# Side-chain substitutions in a minibinder against L-fucose mutarotase

Target, L-fucose mutarotase from Pseudomonas: MTAQRHCLALDLKDDPALIAEYEALHRQIWPQISQHLLDNGVLDMQIWRLGTRLFMVMDTACGFDPEAFARVAASDPHVQAWEALMWRFQQPTPWTARHQKWTPMAQIFSLHAPHTGATGEARAL

Starting design, a 68-residue minibinder: MTKEEVKKILRELIEILKKNSSSKEYQRILNIAEGFLDALDNQPDEFTDEAAEIVLEYAKEKYKKARQ

Here is the predicted structure of the unmutated complex.
């Protein structure tokens, strides 16, 4: 029923020419990549940049399975190639675990409480 | 085309680009090609032969356009 929202961070290498090329690649994303996302339960995705820090907001279908998503991505040659290209521009954040790229961020506030029908009073906390 | 064949061609392209390194566009393509070679050398299990072909064709197209 309700879409799930995921927020993730990643960094870019601190080189203005690389940053500009990274942004240009995303203005003309490979069609195979956008189709891969849409085919696998990603309803919307936005990537924002502040300096060398990237912030992704990804909305997924109800029941989205990150492990199944990762398995499909690992078997898709276009996704493999795109990931190799992207890693030339990207770098882990200081808090990114070894072997991780996009790093989930902890939600520290929500105006509404995501629960099974709790009262609106949760917002007063 | 195998990953090893792709790596051989990438090395050849890298050598060509290094000889013409005064061009900003050739420098960008060199960085891309070196990154692909590094990924294929250090993370070979992350790539099928088809993925290796895709990255090679990308680098070749960038080079072809830069020569115009």
């Amino acid at each position: 029923m309700t879409a799930q929202r995921h927020c993730l961070a990643l960094d870019l290498k601190d080189d203005p020419a690389l940053i500009a090329e990274y942004e240009a690649l995303h203005r003309q994303i490979w069609p195979q990549i956008s189709q891969h996302l849409l085919d696998n339960g990603v309803l919307d995705m936005q990537i924002w940049r502040l300096g060398t820090r990237l912030f992704m907001v990804m909305d997924t279908a109800c029941g989205f399975d990150p492990e199944a998503f990762a398995r499909v991505a690992a078997s898709d040659p276009h996704v493999q190639a795109w990931e190799a290209l992207m890693w030339r521009f990207q770098q882990p954040t200081p808090w990114t675990a070894r072997h991780q790229k996009w790093t989930p961020m902890a939600q520290i506030f929500s105006l509404h409480a995501p629960h099974t029908g709790a009262t609106g009073e949760a917002r007063a906390l | 085309m195998t990953k090893e064949e792709v790596k051989k061609i990438l090395r050849e392209l890298i050598e060509i680009l290094k000889k013409n390194s005064s061009s900003k566009e050739y420098q960008r393509i060199l960085n891309i090609a070196e990154g692909f070679l590094d990924a294929l050398d250090n993370q070979p299990d992350e790539f099928t032969d088809e993925a290796a072909e895709i990255v090679l064709e990308y680098a070749k197209e960038k080079y072809k356009k830069a020569r115009q």

The site is largely helical. The binder's second helix places Asn31 against target Arg88 and Phe36 against target Ala84 and Leu85. The following loop meets target Gln80 through Phe47 and Thr48, and the third helix lies across target Trp30, Pro77, His78, Gln80, Ala81 and Leu85. All structures and binding effects described here are computed, not measured.

## The loop beside target Gln80

The first trial, Phe47Leu, gives a large predicted gain over the starting design. Phenylalanine at this loop position rests against target Gln80 and Ala84, whereas leucine keeps only Gln80. Elsewhere, binder Arg28 reaches target Ala17, binder Tyr58 exchanges its contact with target Trp30 for a hydrogen bond to Glu21, and binder Asn31 loses its packing against target Arg88. The local contacts do not explain the gain, but the smaller side chain may let the helices settle more favorably. This variant becomes the running best.

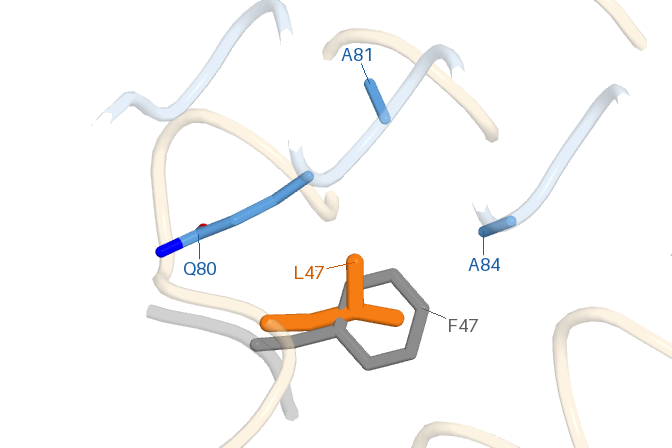
Phe47Leu beside target Gln80, Ala81 and Ala84, with the old side chain in gray, the new one in orange and target residues in blue. These views use one predicted model apiece and draw its polar contacts as dashes; the text goes by what most predictions agree on, which may be fewer bonds.

With Thr48Asp, predicted affinity rises. Threonine forms both a backbone and a side-chain hydrogen bond with target Gln80. Aspartate retains the backbone bond and leans on target Pro77. The side-chain bond thus appears dispensable, and aspartate may also help by capping the start of the binder's third helix. Asp48 is carried forward.

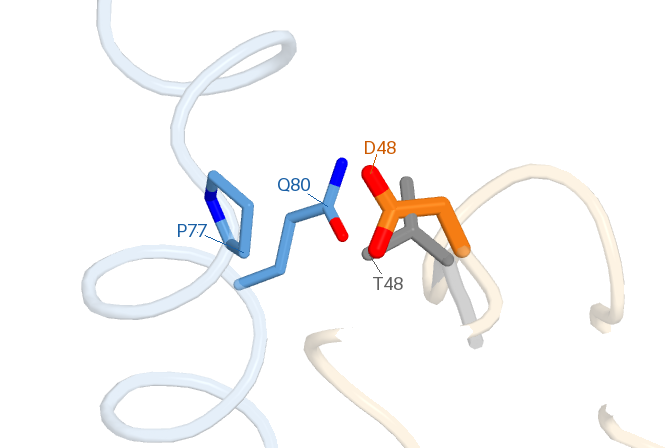
Thr48Asp with target Pro77 and Gln80.

## The helices facing target Ala81 to Arg88

Val55Phe scores below the running best. Valine, in the third helix, fits against target Ala81, while the phenyl ring only grazes Ala81 and Leu85. The second helix also rearranges its contacts: binder Asn31 gains hydrogen bonds to target Arg88, and binder Ile32 moves from Arg88 to Leu85, but binder Arg28 and Phe36 lose target Leu18 and Leu85, respectively. The ring seems to disturb its neighbors without finding a seat of its own, and Val55 stays.

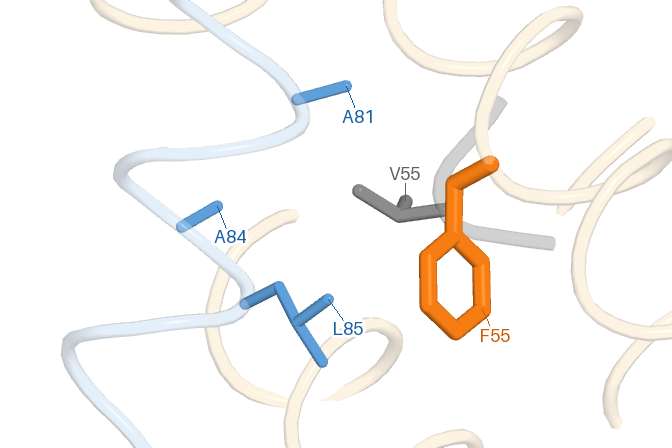
Val55Phe with target Ala81, Ala84 and Leu85.

Predicted binding is improved by Asn31Phe, in the second helix. In the running best, asparagine has only a marginal contact with target Arg88. Phenylalanine lies against target Lys13, Leu18 and Arg88, and its backbone hydrogen bonds to Arg88. Binder Ile32 and Tyr58 also pick up target Phe89 and Leu25, respectively. Lysine and arginine have long hydrocarbon stems beneath their charges, and together with a leucine these plausibly make a good surface for an aromatic ring. Phe31 joins Leu47 and Asp48 in the running best.

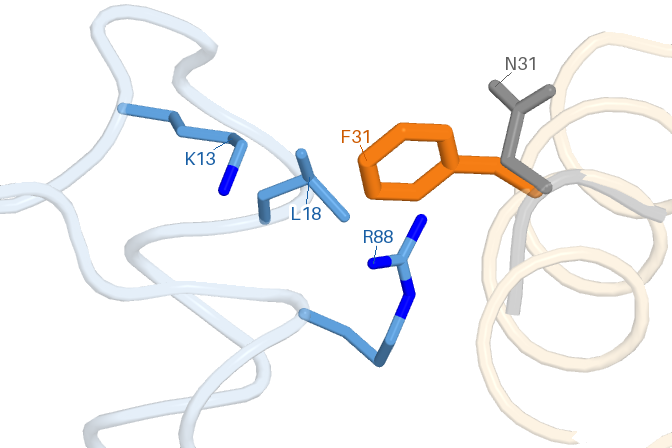
Asn31Phe with target Lys13, Leu18 and Arg88.

One helical turn along, Gly35Gln brings a large predicted loss. Glycine scarcely meets target Arg88, whereas glutamine lies against it and forms a hydrogen bond. Binder Asp38 adds a salt bridge to the same arginine, and binder Phe31 reaches target Phe89. However, Phe31 loses target Lys13 and its backbone bond to Arg88, and binder Arg28 leaves target Ala17. Making room for a side chain here probably costs more than the new polar contacts return, and glycine is retained.

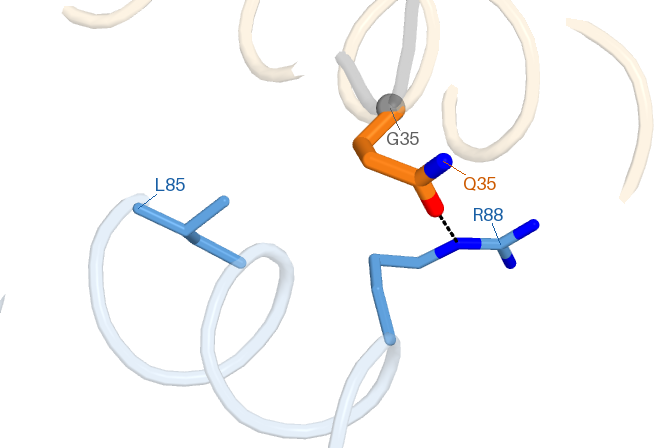
Gly35Gln with target Leu85 and Arg88, the old binder superimposed on the new pose.

## Loop contacts with target Pro77, Gln80 and Ala84

Asp48Ser leaves predicted binding essentially unchanged. Serine gives up the contact with target Pro77, keeps the backbone hydrogen bond to target Gln80 and adds a side-chain bond to it. Threonine makes similar bonds yet scores below aspartate, so these bonds alone do not account for the order. Serine and aspartate may both suit the shape of the loop better than a residue branched next to the backbone. The running best keeps Asp48.

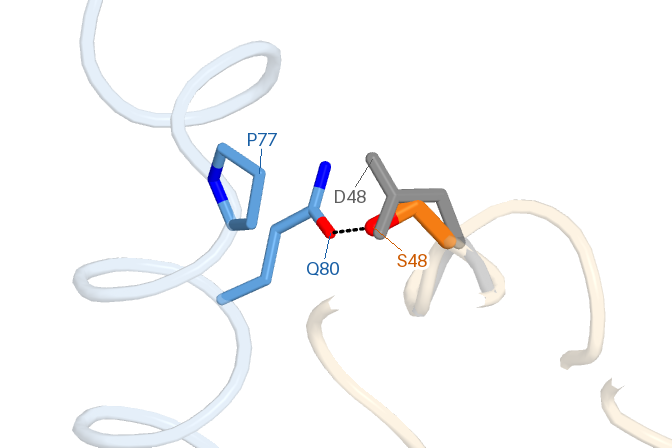
Asp48Ser with target Pro77 and Gln80.

Predicted affinity falls sharply with Leu47Ala, which is not kept. In the current running best, leucine contacts target Ala84 as well as Gln80, while alanine hardly reaches even Gln80. Taken with the first trial, this suggests an optimum in size: the position needs enough hydrophobic bulk to span the gap to the target helix, but does better with leucine than with a rigid ring.

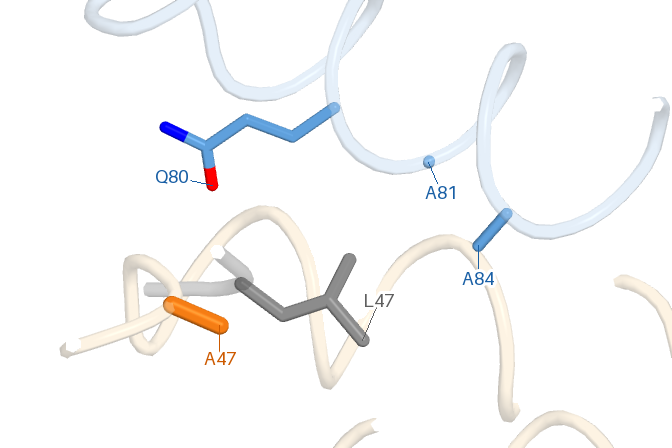
Leu47Ala with target Gln80, Ala81 and Ala84.

## The third helix near target Glu21 and Ala81

Tyr58Gln produces a predicted loss. Tyrosine lies against target Leu25 and Leu85 and hydrogen bonds to target Glu21, linking separate helices of the site. Glutamine replaces all of this with a contact to target Trp30. Although it too can form hydrogen bonds, it probably lacks the reach and the broad nonpolar face needed here, so Tyr58 remains.

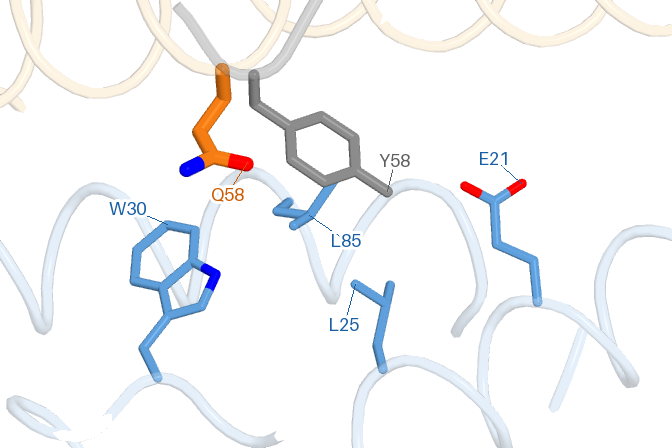
Tyr58Gln with target Glu21, Leu25, Trp30 and Leu85.

Val55Leu scores about level with the running best. Leucine keeps valine's contact with target Ala81 and extends to Ala84. At the same time, binder Phe36 and Leu47 lose that alanine, and Phe36 gains target Arg88. The packing appears to be redistributed with no net benefit. Position 55 thus tolerates a slightly larger aliphatic residue better than it does phenylalanine, but valine is kept.

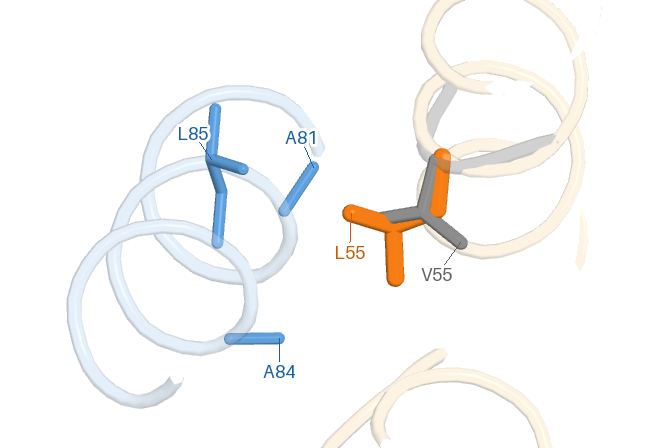
Val55Leu with target Ala81, Ala84 and Leu85.

Further along the helix, Lys62Asn has no clear effect on predicted affinity. The lysine's salt bridge with target Glu21 disappears, and the shorter asparagine only brushes that residue. Binder Arg28 shifts its packing from target Ala17 to Glu21, which may compensate. The salt bridge may also be worth little, as is common where water competes for the charges. Lys62 stays in place.

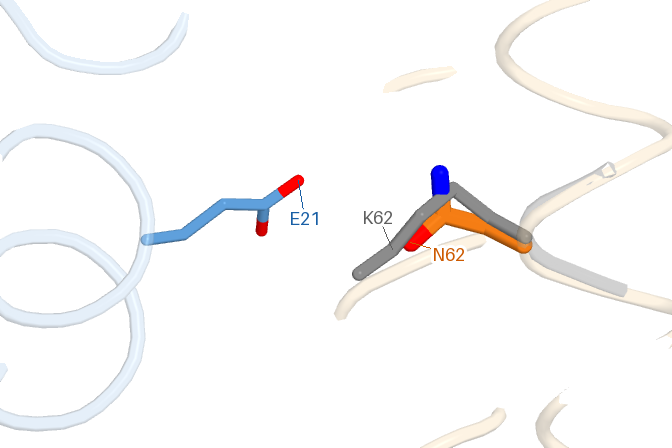
Lys62Asn with target Glu21.

## The second helix opposite target Arg88

Gly35Glu strongly reduces predicted binding and is discarded. Where glycine makes almost no contact, glutamate forms a salt bridge with target Arg88, and binder Tyr58 gains target Trp30. Yet the losses seen with glutamine recur: binder Arg28 leaves target Ala17, and binder Phe31 loses both target Lys13 and its backbone bond to Arg88. A complementary charge apparently cannot make up for unsettling the second helix.

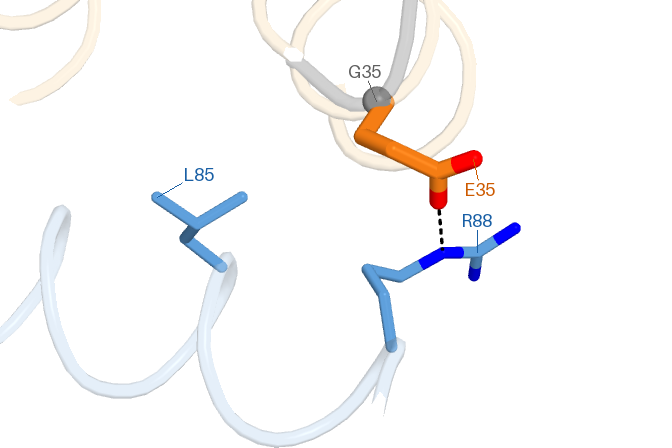
Gly35Glu with target Leu85 and Arg88, the old binder overlaid on the new pose.

## The third helix over target Pro77

Ala51Trp scores far below the running best. Alanine sits against target Pro77 and Gln80, and tryptophan extends this footprint to Ala81 and Ala84. Binder Leu47, however, loses target Gln80 and Ala84 and meets target Ser75 instead, while binder Ile32 loses target Phe89. The indole seems to take the surface that Leu47 occupied, so a residue can gain contacts while the interface as a whole suffers. Ala51 is retained.

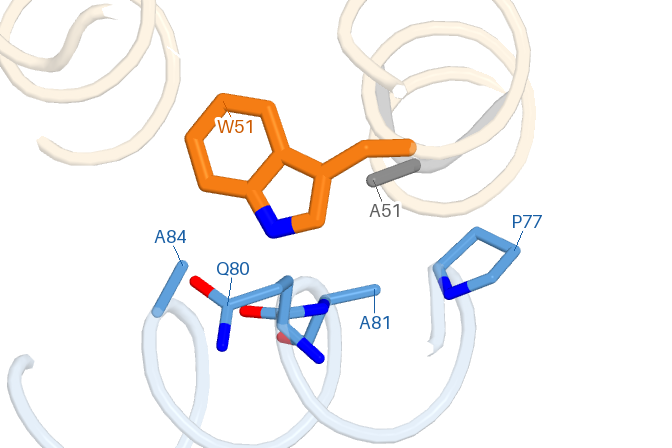
Ala51Trp with target Pro77, Gln80, Ala81 and Ala84.

The charge reversal Glu50Lys gives neither a predicted gain nor a loss. Both side chains rest on target Pro77, and no other contact changes. Proline offers no charge to pair with, so the contact probably relies on the hydrocarbon portion that glutamate and lysine share. The running best keeps Glu50.

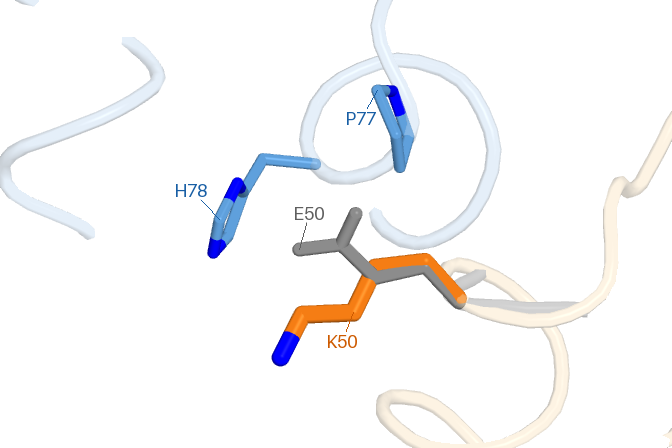
Glu50Lys with target Pro77 and His78.

With Ile54His, predicted affinity falls steeply. Isoleucine nestles among target Trp30, Pro77, His78 and Ala81. Histidine keeps most of these and adds a hydrogen bond to His78, but it loses Trp30, and binder Ile32 loses target Phe89. A flat, polar ring is likely a poor substitute for a branched hydrocarbon in this mostly nonpolar patch, and the substitution is dropped.

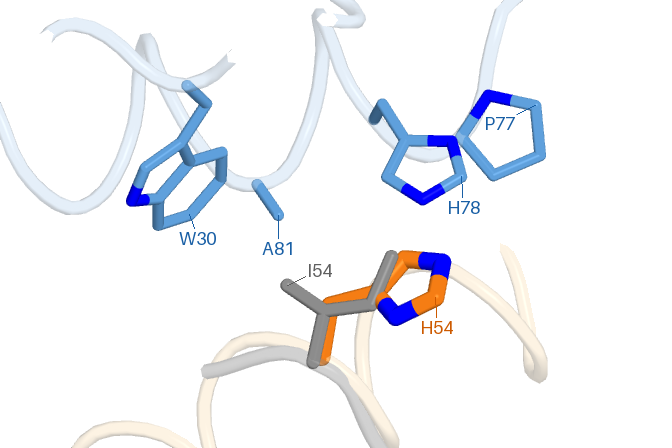
Ile54His with target Trp30, Pro77, His78 and Ala81.

## Positions along the second and third helices

Predicted binding is about the same after Asp41Glu. Neither residue at this second-helix position holds a lasting contact with the target. The substitution preserves the charge and adds only a methylene group, which is consistent with the neutral result. Asp41 remains.

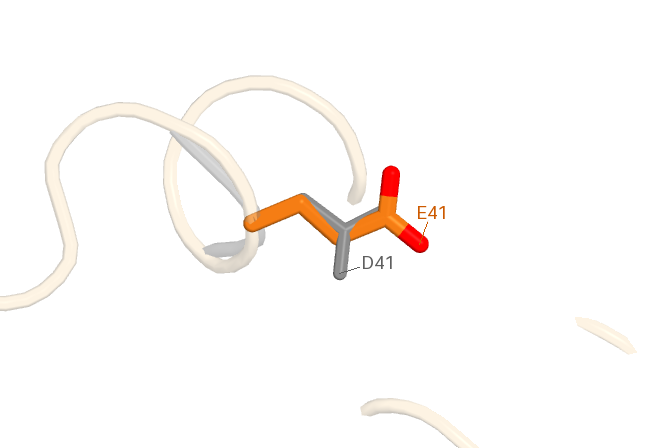
Asp41Glu, with no target residue near enough to be drawn.

Ala51Arg causes a large predicted loss and is not carried forward. Alanine fits against target Pro77 and Gln80, but the arginine variant cannot be placed reliably on the target, so its contacts cannot be interpreted. Since tryptophan and arginine differ greatly in chemistry and both fare badly, limited room at position 51 is the simplest inference.

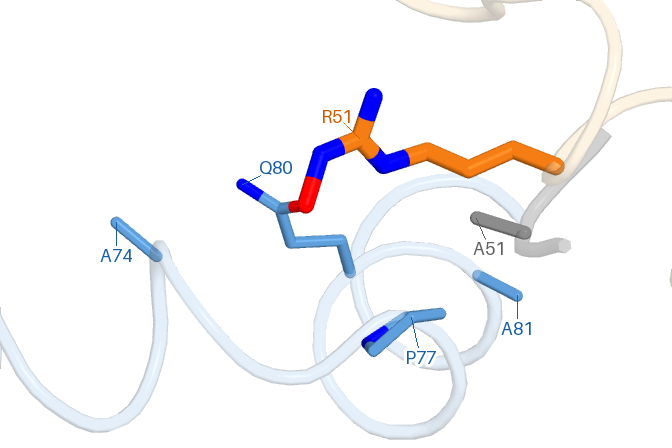
Ala51Arg with target Ala74, Pro77, Gln80 and Ala81.

Gly35Thr scores far below the running best. Unlike glycine, threonine presses against target Leu85 and Arg88, while binder Phe31 gains target Phe89 and binder Tyr58 gains target Trp30. Once again, binder Arg28 loses target Ala17, and Phe31 loses target Lys13 and the backbone bond to Arg88. An amide, an acid and a small alcohol all incur the same losses, which suggests that the helix sits best with no side chain here. Gly35 stays.

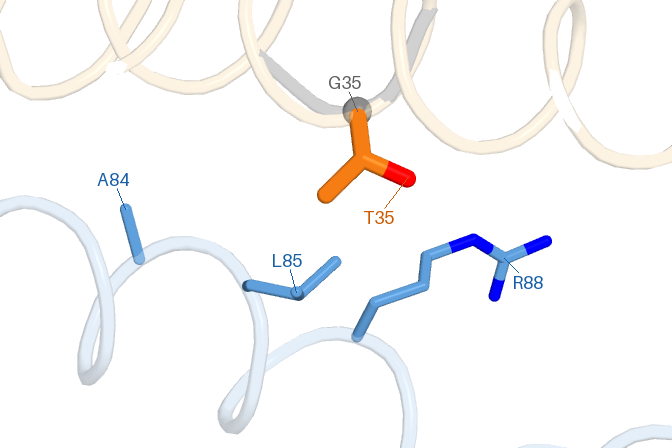
Gly35Thr with target Ala84, Leu85 and Arg88, the old binder superimposed on the new pose.

At the adjacent position, Phe36Trp reduces predicted binding. Tryptophan preserves phenylalanine's contacts with target Ala84 and Leu85 and adds a hydrogen bond to the Ala84 backbone, but binder Ile32 loses target Phe89. The larger ring may nudge the second helix out of place, although the contacts explain the result only in part. Phe36 is kept.

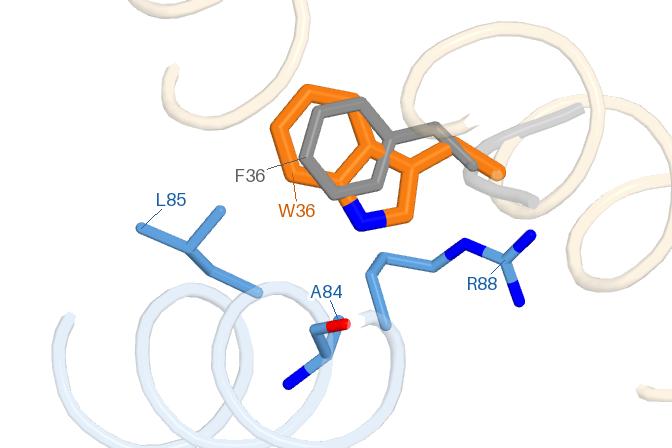
Phe36Trp with target Ala84, Leu85 and Arg88.

Predicted affinity falls with Ile54Thr, in the third helix. Threonine still reaches target Trp30 and Ala81 but no longer meets Pro77 or His78. It is branched like isoleucine, yet shorter and more polar, and probably fills the patch incompletely. The loss is milder than with histidine, perhaps because the Trp30 contact survives. Ile54 is retained.

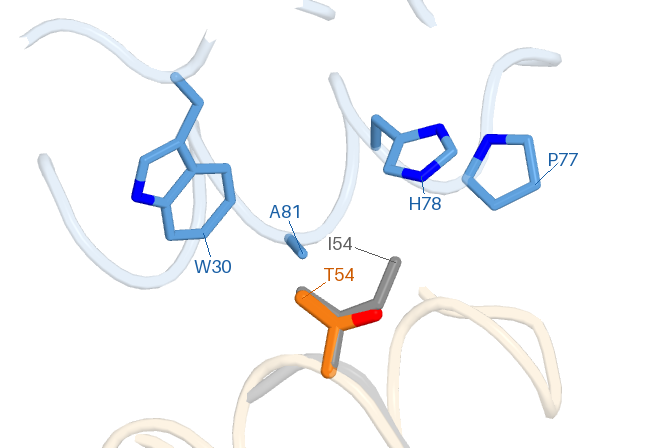
Ile54Thr with target Trp30, Pro77, His78 and Ala81.

## The whole interface

The best design overall is Asn31Phe/Phe47Leu/Thr48Asp, which shows a large predicted gain over the start and has a confidently modelled interface.

Final sequence: MTKEEVKKILRELIEILKKNSSSKEYQRILFIAEGFLDALDNQPDELDDEAAEIVLEYAKEKYKKARQ

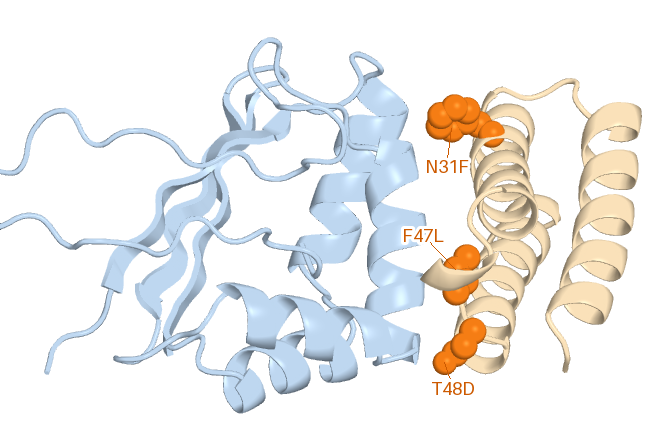
The final complex, with the target in pale blue, the binder in pale orange and the side chains that differ from the start as orange spheres.

The predictions favor a binder that covers this site with nonpolar side chains of closely matched size. On the second helix, these are phenylalanine at 31, against target Lys13, Leu18 and Arg88, and phenylalanine at 36, against target Ala84 and Leu85. The loop does best with leucine at 47 and with aspartate or serine at 48, whose backbone bonds to target Gln80. On the third helix, the preferred residues are isoleucine at 54 beside target Trp30, valine or leucine at 55 over target Ala81, and tyrosine at 58, which combines packing with a hydrogen bond to target Glu21.

Binder Arg28, which forms a salt bridge with target Glu21, and binder Ile32, against target Arg88 and Phe89, also belong to the interface, though neither is tested by substitution. Binder positions 41, 50 and 62 tolerate the replacement tried at each.

The predictions also favor keeping glycine at binder position 35 and alanine at 51. They argue against larger rings at 36, 47 and 55, against trimming 47 to alanine, and against polar replacements at 54 and 58. A new hydrogen bond or salt bridge is not expected to help on this surface when it comes at the expense of neighboring packing.